# Sequence Changes in a Minibinder against a Ronaldovirus SsDNA Binding Protein

The target is the SsDNA binding protein from Ronaldovirus; the sequence shown may be one domain of it.

Target sequence: MSNTRIQLSDKSIRNGWKLAAETERGQLFQFTPLGGPDRVDYSLFVRYTRNNAVAEAKTRAGMDGRIIGEVRTNAKGKRETVQMILDSANA

Starting minibinder, the first reference: SRQKRRHQQIANQLSYSDDPEEQKAVVLTFQKLIVRRLKQLQKEFKGNKPAVRKQLKELQRQVAKRAKRLGAPKKDRRTIRRAFKKALRQLN

The two are predicted to dock like this:
Amino acid sequence: MSNTRIQLSDKSIRNGWKLAAETERGQLFQFTPLGGPDRVDYSLFVRYTRNNAVAEAKTRAGMDGRIIGEVRTNAKGKRETVQMILDSANA
Amino acid sequence: SRQKRRHQQIANQLSYSDDPEEQKAVVLTFQKLIVRRLKQLQKEFKGNKPAVRKQLKELQRQVAKRAKRLGAPKKDRRTIRRAFKKALRQLN
Repeated sequence: MSNTRIQLSDKSIRNGWKLAAETERGQLFQFTPLGGPDRVDYSLFVRYTRNNAVAEAKTRAGMDGRIIGEVRTNAKGKRETVQMILDSANA
Repeated sequence: SRQKRRHQQIANQLSYSDDPEEQKAVVLTFQKLIVRRLKQLQKEFKGNKPAVRKQLKELQRQVAKRAKRLGAPKKDRRTIRRAFKKALRQLN
């Protein structure tokens, strides 16, 4: 349960994301370029169930906050999809 | 100018989400950005308090304008305003 949050946080850091904020039911990650901590290229918000399973996730462009990807609440493989999003920034 | 570009970059991180949990995370992130920006300005202006105060007030003005344009809830706008007020007091 908390292991999922820790695993996603660890994976995010390994792939160049920063954990910008954590709430009771969510984590906000930001992907920033080297040397520019004030500029955010992408954000990923992961919302968790009460059992700390991934409930949904959204990626947004950093410039205008436009949603560029979603993992909806009834999707299959939600955790795996979030993991793929985090890995893809490191390509 | 460099400061104007940085203020715009910081203000652009303020967004609105109809998901209350995401909006809470955005506001928390923004509170941290204000604190970080104070520290950056203090270092860059080598403790010139009037110069730092001027830059923080300019950032606050830009952020308030963006929050109003985005239709941010009054609760969130108050939280952000309080964060700037706290930063300005810490400068004293």

All structures and outcomes below are computed; nothing was measured in the laboratory, and any effect on binding is a model's prediction.

## 1. E22D/L28F/K32W

The variant E22D/L28F/K32W ranks far worse than the starting design, which remains the reference. All three changes lie on the binder's helix 2. In the reference, E22 rests against the target's F45 and forms salt bridges with K58 and R60. Binder L28 makes only slight contact with the target's A21, E22 and T23, while K32 hydrogen-bonds to the backbone of A20. The model places the variant too uncertainly for its new contacts to be read. Aspartate keeps the negative charge of E22 but is shorter, so it may reach the two basic residues less well. The other two changes could equally be responsible.

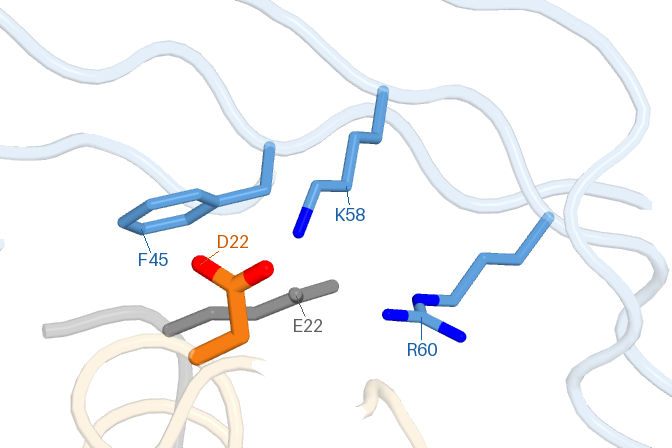
Close-up of E22D laid onto the earlier design's pose, with the old side chain in gray, the new one in orange and the target's F45, K58 and R60 in blue. Here and below, any dashes link polar atoms that lie close in one sampled model; some don't hold up in repeat predictions, and the text doesn't count them.

## 2. T29Q/V35P/A72G

With T29Q/V35P/A72G, the modelled interface improves, and all three changes are carried into the new reference. Position 29, on helix 2, lies against the target's A20 both before and after the change. Glutamine is longer than threonine and also polar, but it makes no new contact here. V35, further along the same helix, and A72, in a loop, have no steady contact with the target in either form. The contacts therefore do not explain the gain, and it cannot be assigned to any one of the three.

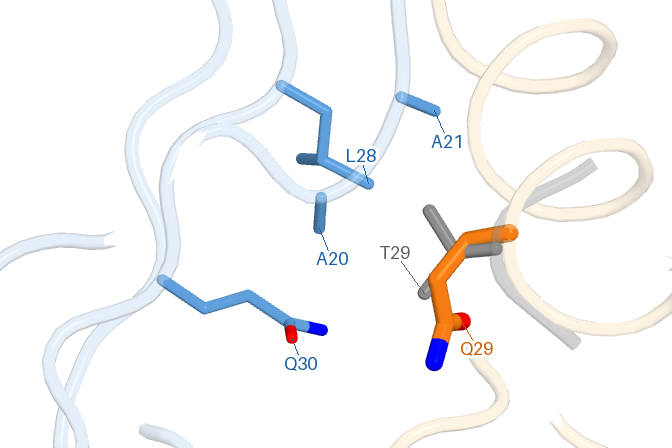
Close-up of T29Q with the target's A20, A21, L28 and Q30.

## 3. Q13N/K24E/E44K

Changing Q13N/K24E/E44K is predicted to diminish binding, so the reference is kept. On helix 1, Q13 hydrogen-bonds to the backbone of the target's D38 and touches V40. N13 instead hydrogen-bonds to the backbone of P37, and the contact with V40 is gone. Nearby, the binder's Q9 loses its contact with R39. On helix 2, position 24 stays against T23 despite its reversed charge, and position 44 is away from the target throughout. Asparagine's shorter side chain may account for the shifted contacts at position 13, but the trial does not separate its effect from those of the two charge reversals.

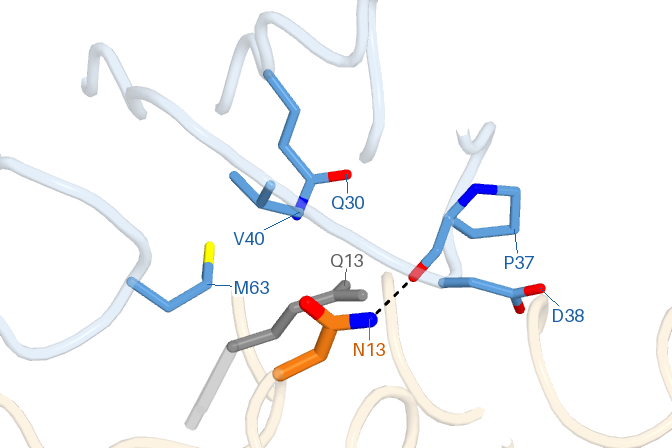
Close-up of Q13N with the target's Q30, P37, D38, V40 and M63.

## 4. S17V/E21Q/K24M

The variant S17V/E21Q/K24M is predicted to destabilize the complex strongly, and none of it is retained. E21, on helix 2, is well occupied in the reference: it hydrogen-bonds to the target's T23 and to the backbone of R25, and lies against R25 and F45. S17, in the loop before that helix, only grazes K58 and R60, while K24 rests on T23. No reliable placement emerges for the variant, so the fate of these contacts is unknown. Glutamine can still hydrogen-bond but lacks glutamate's negative charge, which plausibly matters beside the basic R25. The losses of polarity at 17 and of charge at 24 remain alternative causes.

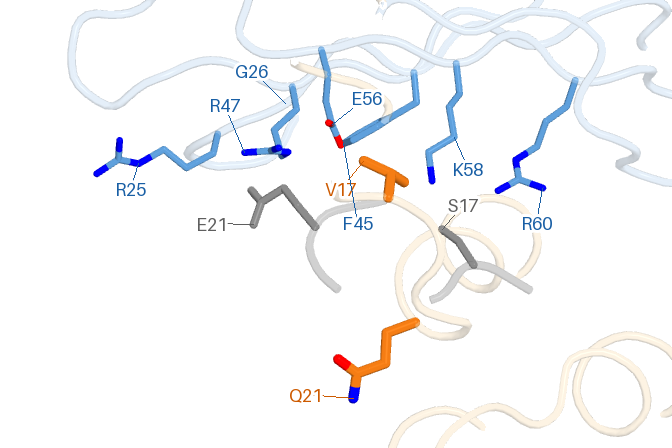
Close-up of E21Q and S17V laid onto the earlier design's pose, with the target's R25, G26, F45, R47, E56, K58 and R60.

## 5. I10V/Q13R/R37G

Predicted binding is greatly reduced by I10V/Q13R/R37G, and the reference does not change. I10 and Q13 share helix 1. The contact of I10 with the target's D38 disappears in V10, and Q13 gives up both its hydrogen bond to the D38 backbone and its contact with V40. R13 instead sits close to K18, where two positive charges would be expected to repel. R37, on helix 2, loses a slight contact with D38 on becoming glycine, and Q9 no longer touches D38 or R39. New hydrogen bonds from Q29 to the target's Q30 and from R66 to the backbone of M63 do not offset the decline.

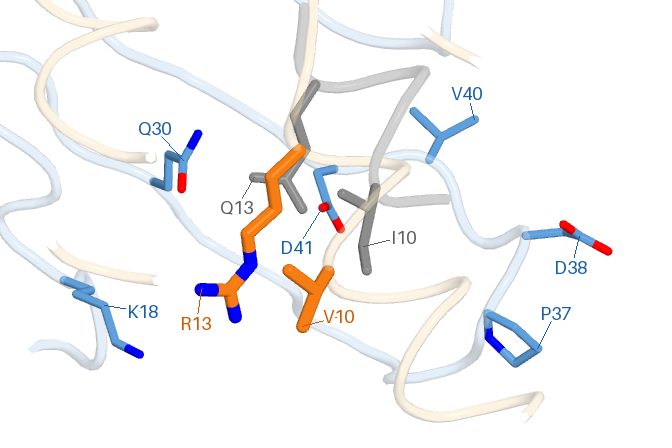
Close-up of Q13R and I10V with the target's K18, Q30, P37, D38, V40 and D41.

## 6. R6F/G72I/K85R

The variant R6F/G72I/K85R ranks far worse, leaving the reference in place. R6, near the start of helix 1, forms a salt bridge with the target's D38. Phenylalanine is uncharged and cannot replace it, and F6 has no steady contact with the target. Q9 also loses its contact with R39, although N12 gains one with M63. Position 72 in the loop and position 85 on helix 4 do not touch the target before or after. The lost salt bridge is the most visible difference, but the contacts do not show whether it, or the bulky isoleucine in place of G72, drives the result.

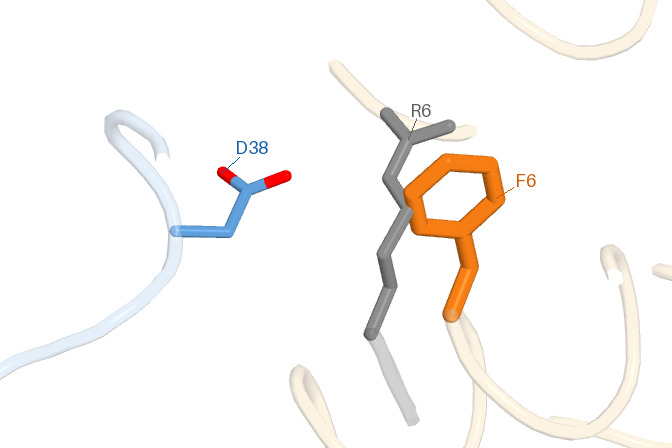
Close-up of R6F with the target's D38.

## 7. Q8E/Q29F/Q40E

For Q8E/Q29F/Q40E, predicted binding is essentially unchanged, and the reference is kept. Q29, on helix 2, lies against the target's A20; F29 keeps that contact and adds one with Q30. On helix 1, position 8 is clear of the target in both forms. Q40, at the far end of helix 2, loses a faint contact with D38 when it becomes glutamate, as might be expected of an acid near another acid. The larger aromatic surface at 29 brings no net predicted benefit in this combination, though a small gain and a small loss could be cancelling.

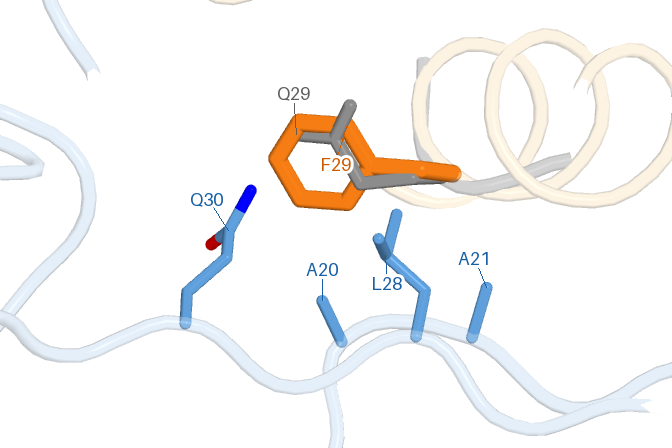
Close-up of Q29F with the target's A20, A21, L28 and Q30.

## 8. Q13H/D19E/L28R

Introducing Q13H/D19E/L28R makes the modelled interface deteriorate severely; the reference stands. Q13 again supplies the hydrogen bond to the backbone of the target's D38 and the contact with V40. D19, in the loop between helices 1 and 2, forms a salt bridge with R47 while lying near the like-charged E56. Binder L28, on helix 2, only skims A21, E22 and T23. The variant's pose is not dependable enough to say which contacts survive. Histidine's ring differs in shape from glutamine's flexible amide and may suit the D38 site less well, but the longer acid at 19 and the new charge at 28 are also candidates.

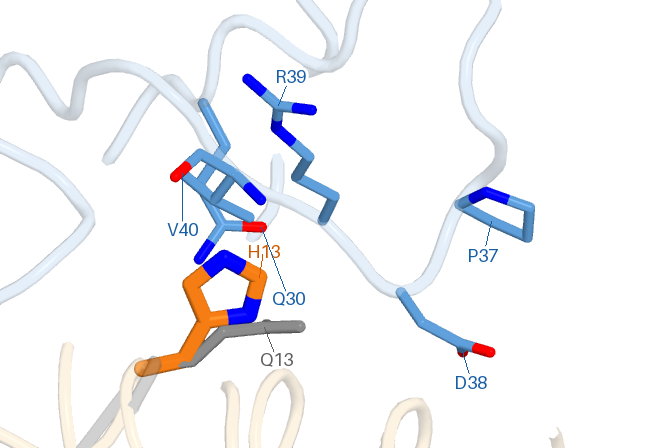
Close-up of Q13H laid onto the earlier design's pose, with the target's Q30, P37, D38, R39 and V40.

## 9. Q13E/A25G/K32F

The variant Q13E/A25G/K32F is predicted to weaken binding by a wide margin, and the reference is unaltered. Besides Q13 on helix 1, it alters two helix 2 residues: A25, which lies against the target's L28 and F45, and K32, which hydrogen-bonds to the backbone of A20. Their new contacts cannot be stated with confidence. Glutamate at 13 would bring a negative charge towards the acidic D38, a likely source of repulsion. Glycine also removes the small apolar side chain of A25, and phenylalanine cannot make the side-chain hydrogen bond of K32, so the blame may be shared.

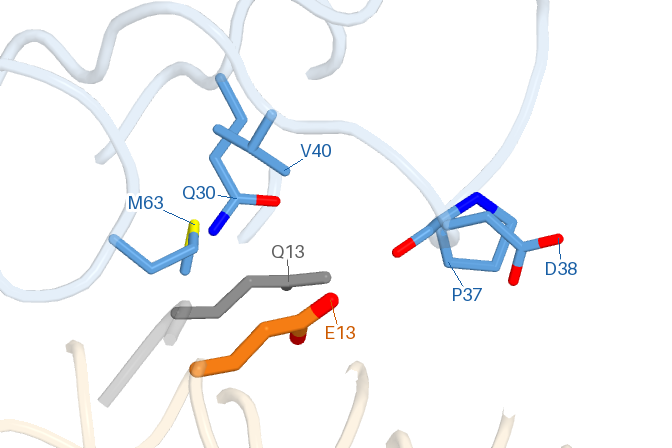
Close-up of Q13E with the target's Q30, P37, D38, V40 and M63.

## 10. Q9R/K24E/V26Y

Despite many altered contacts, Q9R/K24E/V26Y leaves predicted binding about where it was, and the changes are not adopted. On helix 1, Q9 touches the target's D38 and R39; R9 forms a salt bridge with D38. On helix 2, E24 stays against T23, while V26, which had only brushed L28, becomes a tyrosine that contacts L28 and M63 and hydrogen-bonds to R60 and to the backbone of M63. S15 and R66 both gain contacts with D64, the latter a salt bridge. Against this, I10 loses D38 and Q13 loses V40. These losses may offset the gains, since new contacts alone do not ensure a better prediction.

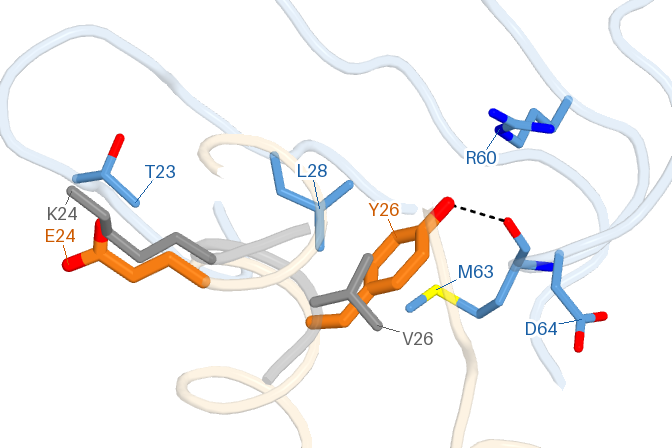
Close-up of V26Y and K24E with the target's T23, L28, R60, M63 and D64.

## 11. R6P/D19E/E21R

The variant R6P/D19E/E21R ranks far below the reference, which is retained. R6 pairs with the target's D38 from helix 1, D19 pairs with R47 from the loop, and E21 bonds to T23 and the backbone of R25 from helix 2. With no credible pose for the variant, only the old contacts can be described. Arginine at 21 reverses the charge beside the target's R25, so repulsion is a reasonable inference. D19E preserves charge but adds length, and proline at 6 could disturb the helix; neither can be excluded as a cause.

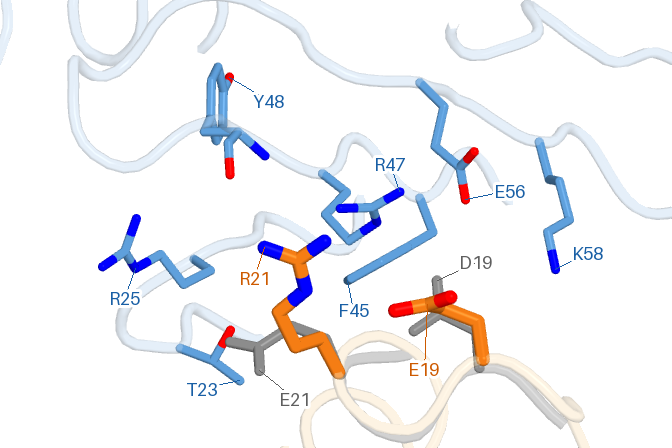
Close-up of E21R and D19E laid onto the earlier design's pose, with the target's T23, R25, F45, R47, Y48, E56 and K58.

## 12. R6Y/Q13T/E22R

Introducing R6Y/Q13T/E22R is predicted to destabilize the complex markedly, so nothing is carried forward. The reference's E22 lies on F45 and forms salt bridges with the target's K58 and R60. An arginine there would set positive charge against positive charge, which is the plainest likely problem. The two helix 1 changes also affect contact residues: R6 loses the charge that pairs with D38, and Q13 becomes a shorter threonine. The model does not settle on a position for this variant, so the three effects cannot be separated.

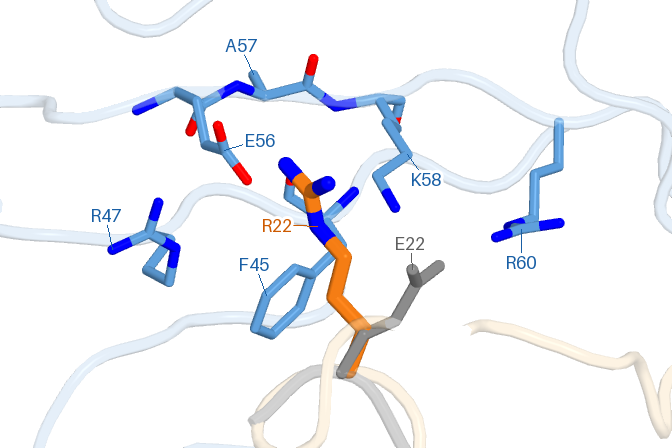
Close-up of E22R laid onto the earlier design's pose, with the target's F45, R47, E56, A57, K58 and R60.

## 13. D18L/V26A/R37Y

The combination D18L/V26A/R37Y has a much poorer predicted interface, and the reference remains. All three original residues are peripheral: D18, in the loop, lightly meets the target's K58; V26, on helix 2, lightly meets L28; and R37, further along helix 2, lightly meets D38. D18L and R37Y each remove a charge that lies near an opposite one, which may cost some attraction. Such faint contacts do not readily explain so large a drop, however, and the variant's own pose is too uncertain to help.

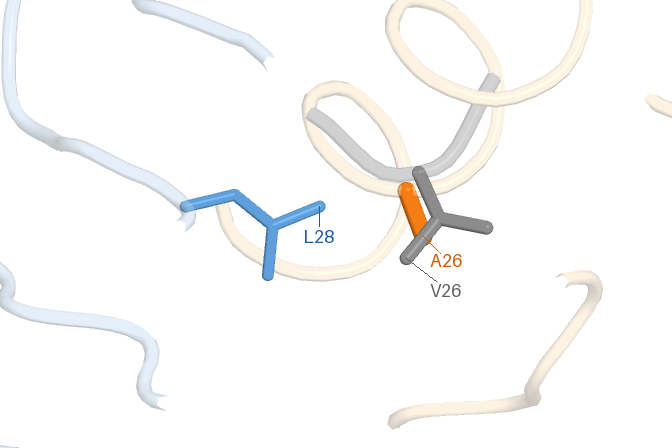
Close-up of V26A laid onto the earlier design's pose, with the target's L28.

## 14. R6S/Q13F/K32R

With R6S/Q13F/K32R, predicted binding falls sharply, and the reference is kept. Phenylalanine at 13 cannot make the side-chain hydrogen bond that Q13 offers to the backbone of the target's D38, a probable disadvantage at this polar spot. K32R is milder in character, since arginine keeps the positive charge and can still hydrogen-bond, but whether it keeps the contact with A20 is unknown because the modelled placement is unreliable. R6S removes the charge facing D38. No single change can be held responsible.

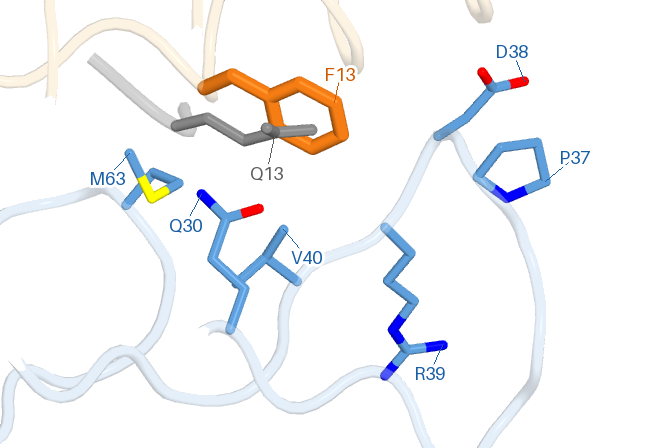
Close-up of Q13F with the target's Q30, P37, D38, R39, V40 and M63.

## 15. R6S/V26F/R66I

The variant R6S/V26F/R66I also ranks far worse, and the reference carries on unchanged. R66, on helix 3, lies at the edge of the interface, with slight contact to the target's M63 and D64. Isoleucine has no charge to attract the acidic D64, which may be part of the loss. V26F enlarges a residue that only brushes the target's L28; a tyrosine at the same position was tolerated in other company, so aromatic size alone is not an obvious fault. The new contacts are not resolved, and the contribution of R6S is equally open.

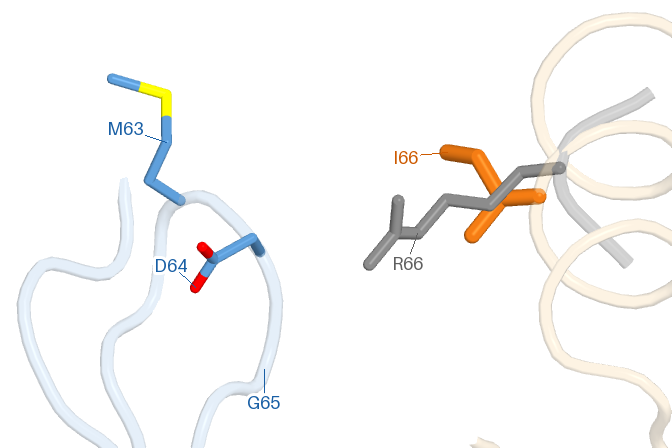
Close-up of R66I laid onto the earlier design's pose, with the target's M63, D64 and G65.

## 16. R6T/F30I/R69K

The variant R6T/F30I/R69K is predicted to boost binding, and its three changes join the reference. T6 gives up the salt bridge of R6 and keeps only a marginal contact with the target's D38. That salt bridge therefore appears dispensable in this setting. F30 on helix 2 and R69 on helix 3 have no steady target contact, either before or after their conservative replacements. Elsewhere, Q29, introduced earlier, now hydrogen-bonds to the target's Q30. This bond may contribute to the improvement, but the contacts do not show which change brings it about.

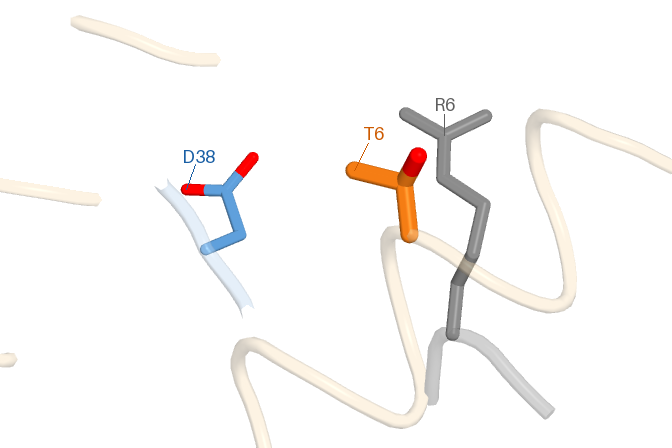
Close-up of R6T with the target's D38.

## 17. S17M/E21D/E22N

Applied to the updated reference, S17M/E21D/E22N causes a large predicted loss and is set aside. S17 now hydrogen-bonds to the target's R60, which methionine's side chain is poorly suited to do. E21 holds T23, R25 and F45, while E22 lies against F45 and R60 and forms salt bridges with K58 and R60. Asparagine is neutral, so it cannot sustain those salt bridges, a likely weakness. Aspartate at 21 keeps the charge but is shorter. The variant has no dependable pose, and the three changes remain entangled.

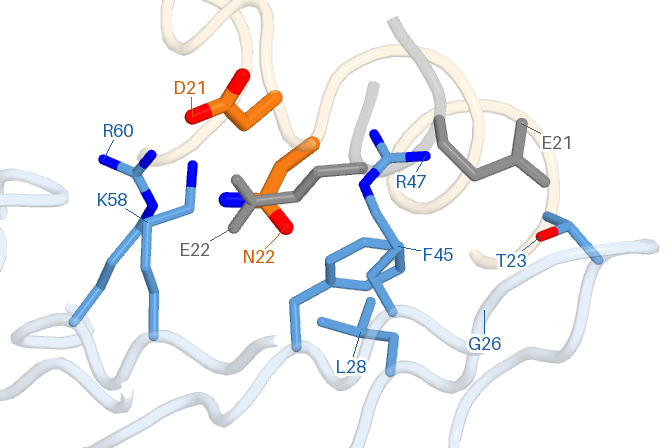
Close-up of E21D and E22N laid onto the earlier design's pose, with the target's T23, G26, L28, F45, R47, K58 and R60.

The overall best design is thus the reference carrying R6T/T29Q/F30I/V35P/R69K/A72G, which ranks far better than the starting design.

Final sequence: SRQKRTHQQIANQLSYSDDPEEQKAVVLQIQKLIPRRLKQLQKEFKGNKPAVRKQLKELQRQVAKRAKKLGGPKKDRRTIRRAFKKALRQLN

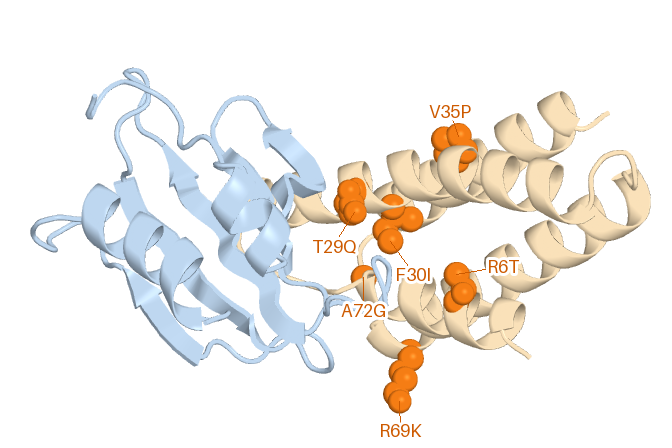
The whole final complex, with the target in pale blue, the binder in pale orange and the side chains that differ from the start as orange spheres.

## What this target wants from a binder

The predictions favor an acidic patch on the binder facing the target's basic strands. E22 meets K58 and R60, D19 meets R47 and K58, and E21 bonds to T23 and the backbone of R25. Every replacement tried at these positions accompanies a large predicted loss, including shorter or longer acids, so both charge and length seem to matter, although other changes were always present.

Around D38, the predictions favor a neutral, polar glutamine at position 13; all the alternatives tried there rank worse, again in combination. Q9 and I10 support this region. A positive charge at 6 looks optional, since threonine appears in the best design. On helix 2, the predictions favor keeping the small A25 against L28 and F45 and the K32 bond to the A20 backbone. Glutamine at 29 suits A20 and Q30, and phenylalanine is tolerated there. Positions 24 and 26 accept some substitutions, but not in every combination.

The choices to avoid are positive charge near K18, R25, K58 or R60, added negative charge near D38, and the loss of polar side chains that already bond to the target. Changes away from the interface also accompany both improvements, for reasons the contacts do not reveal.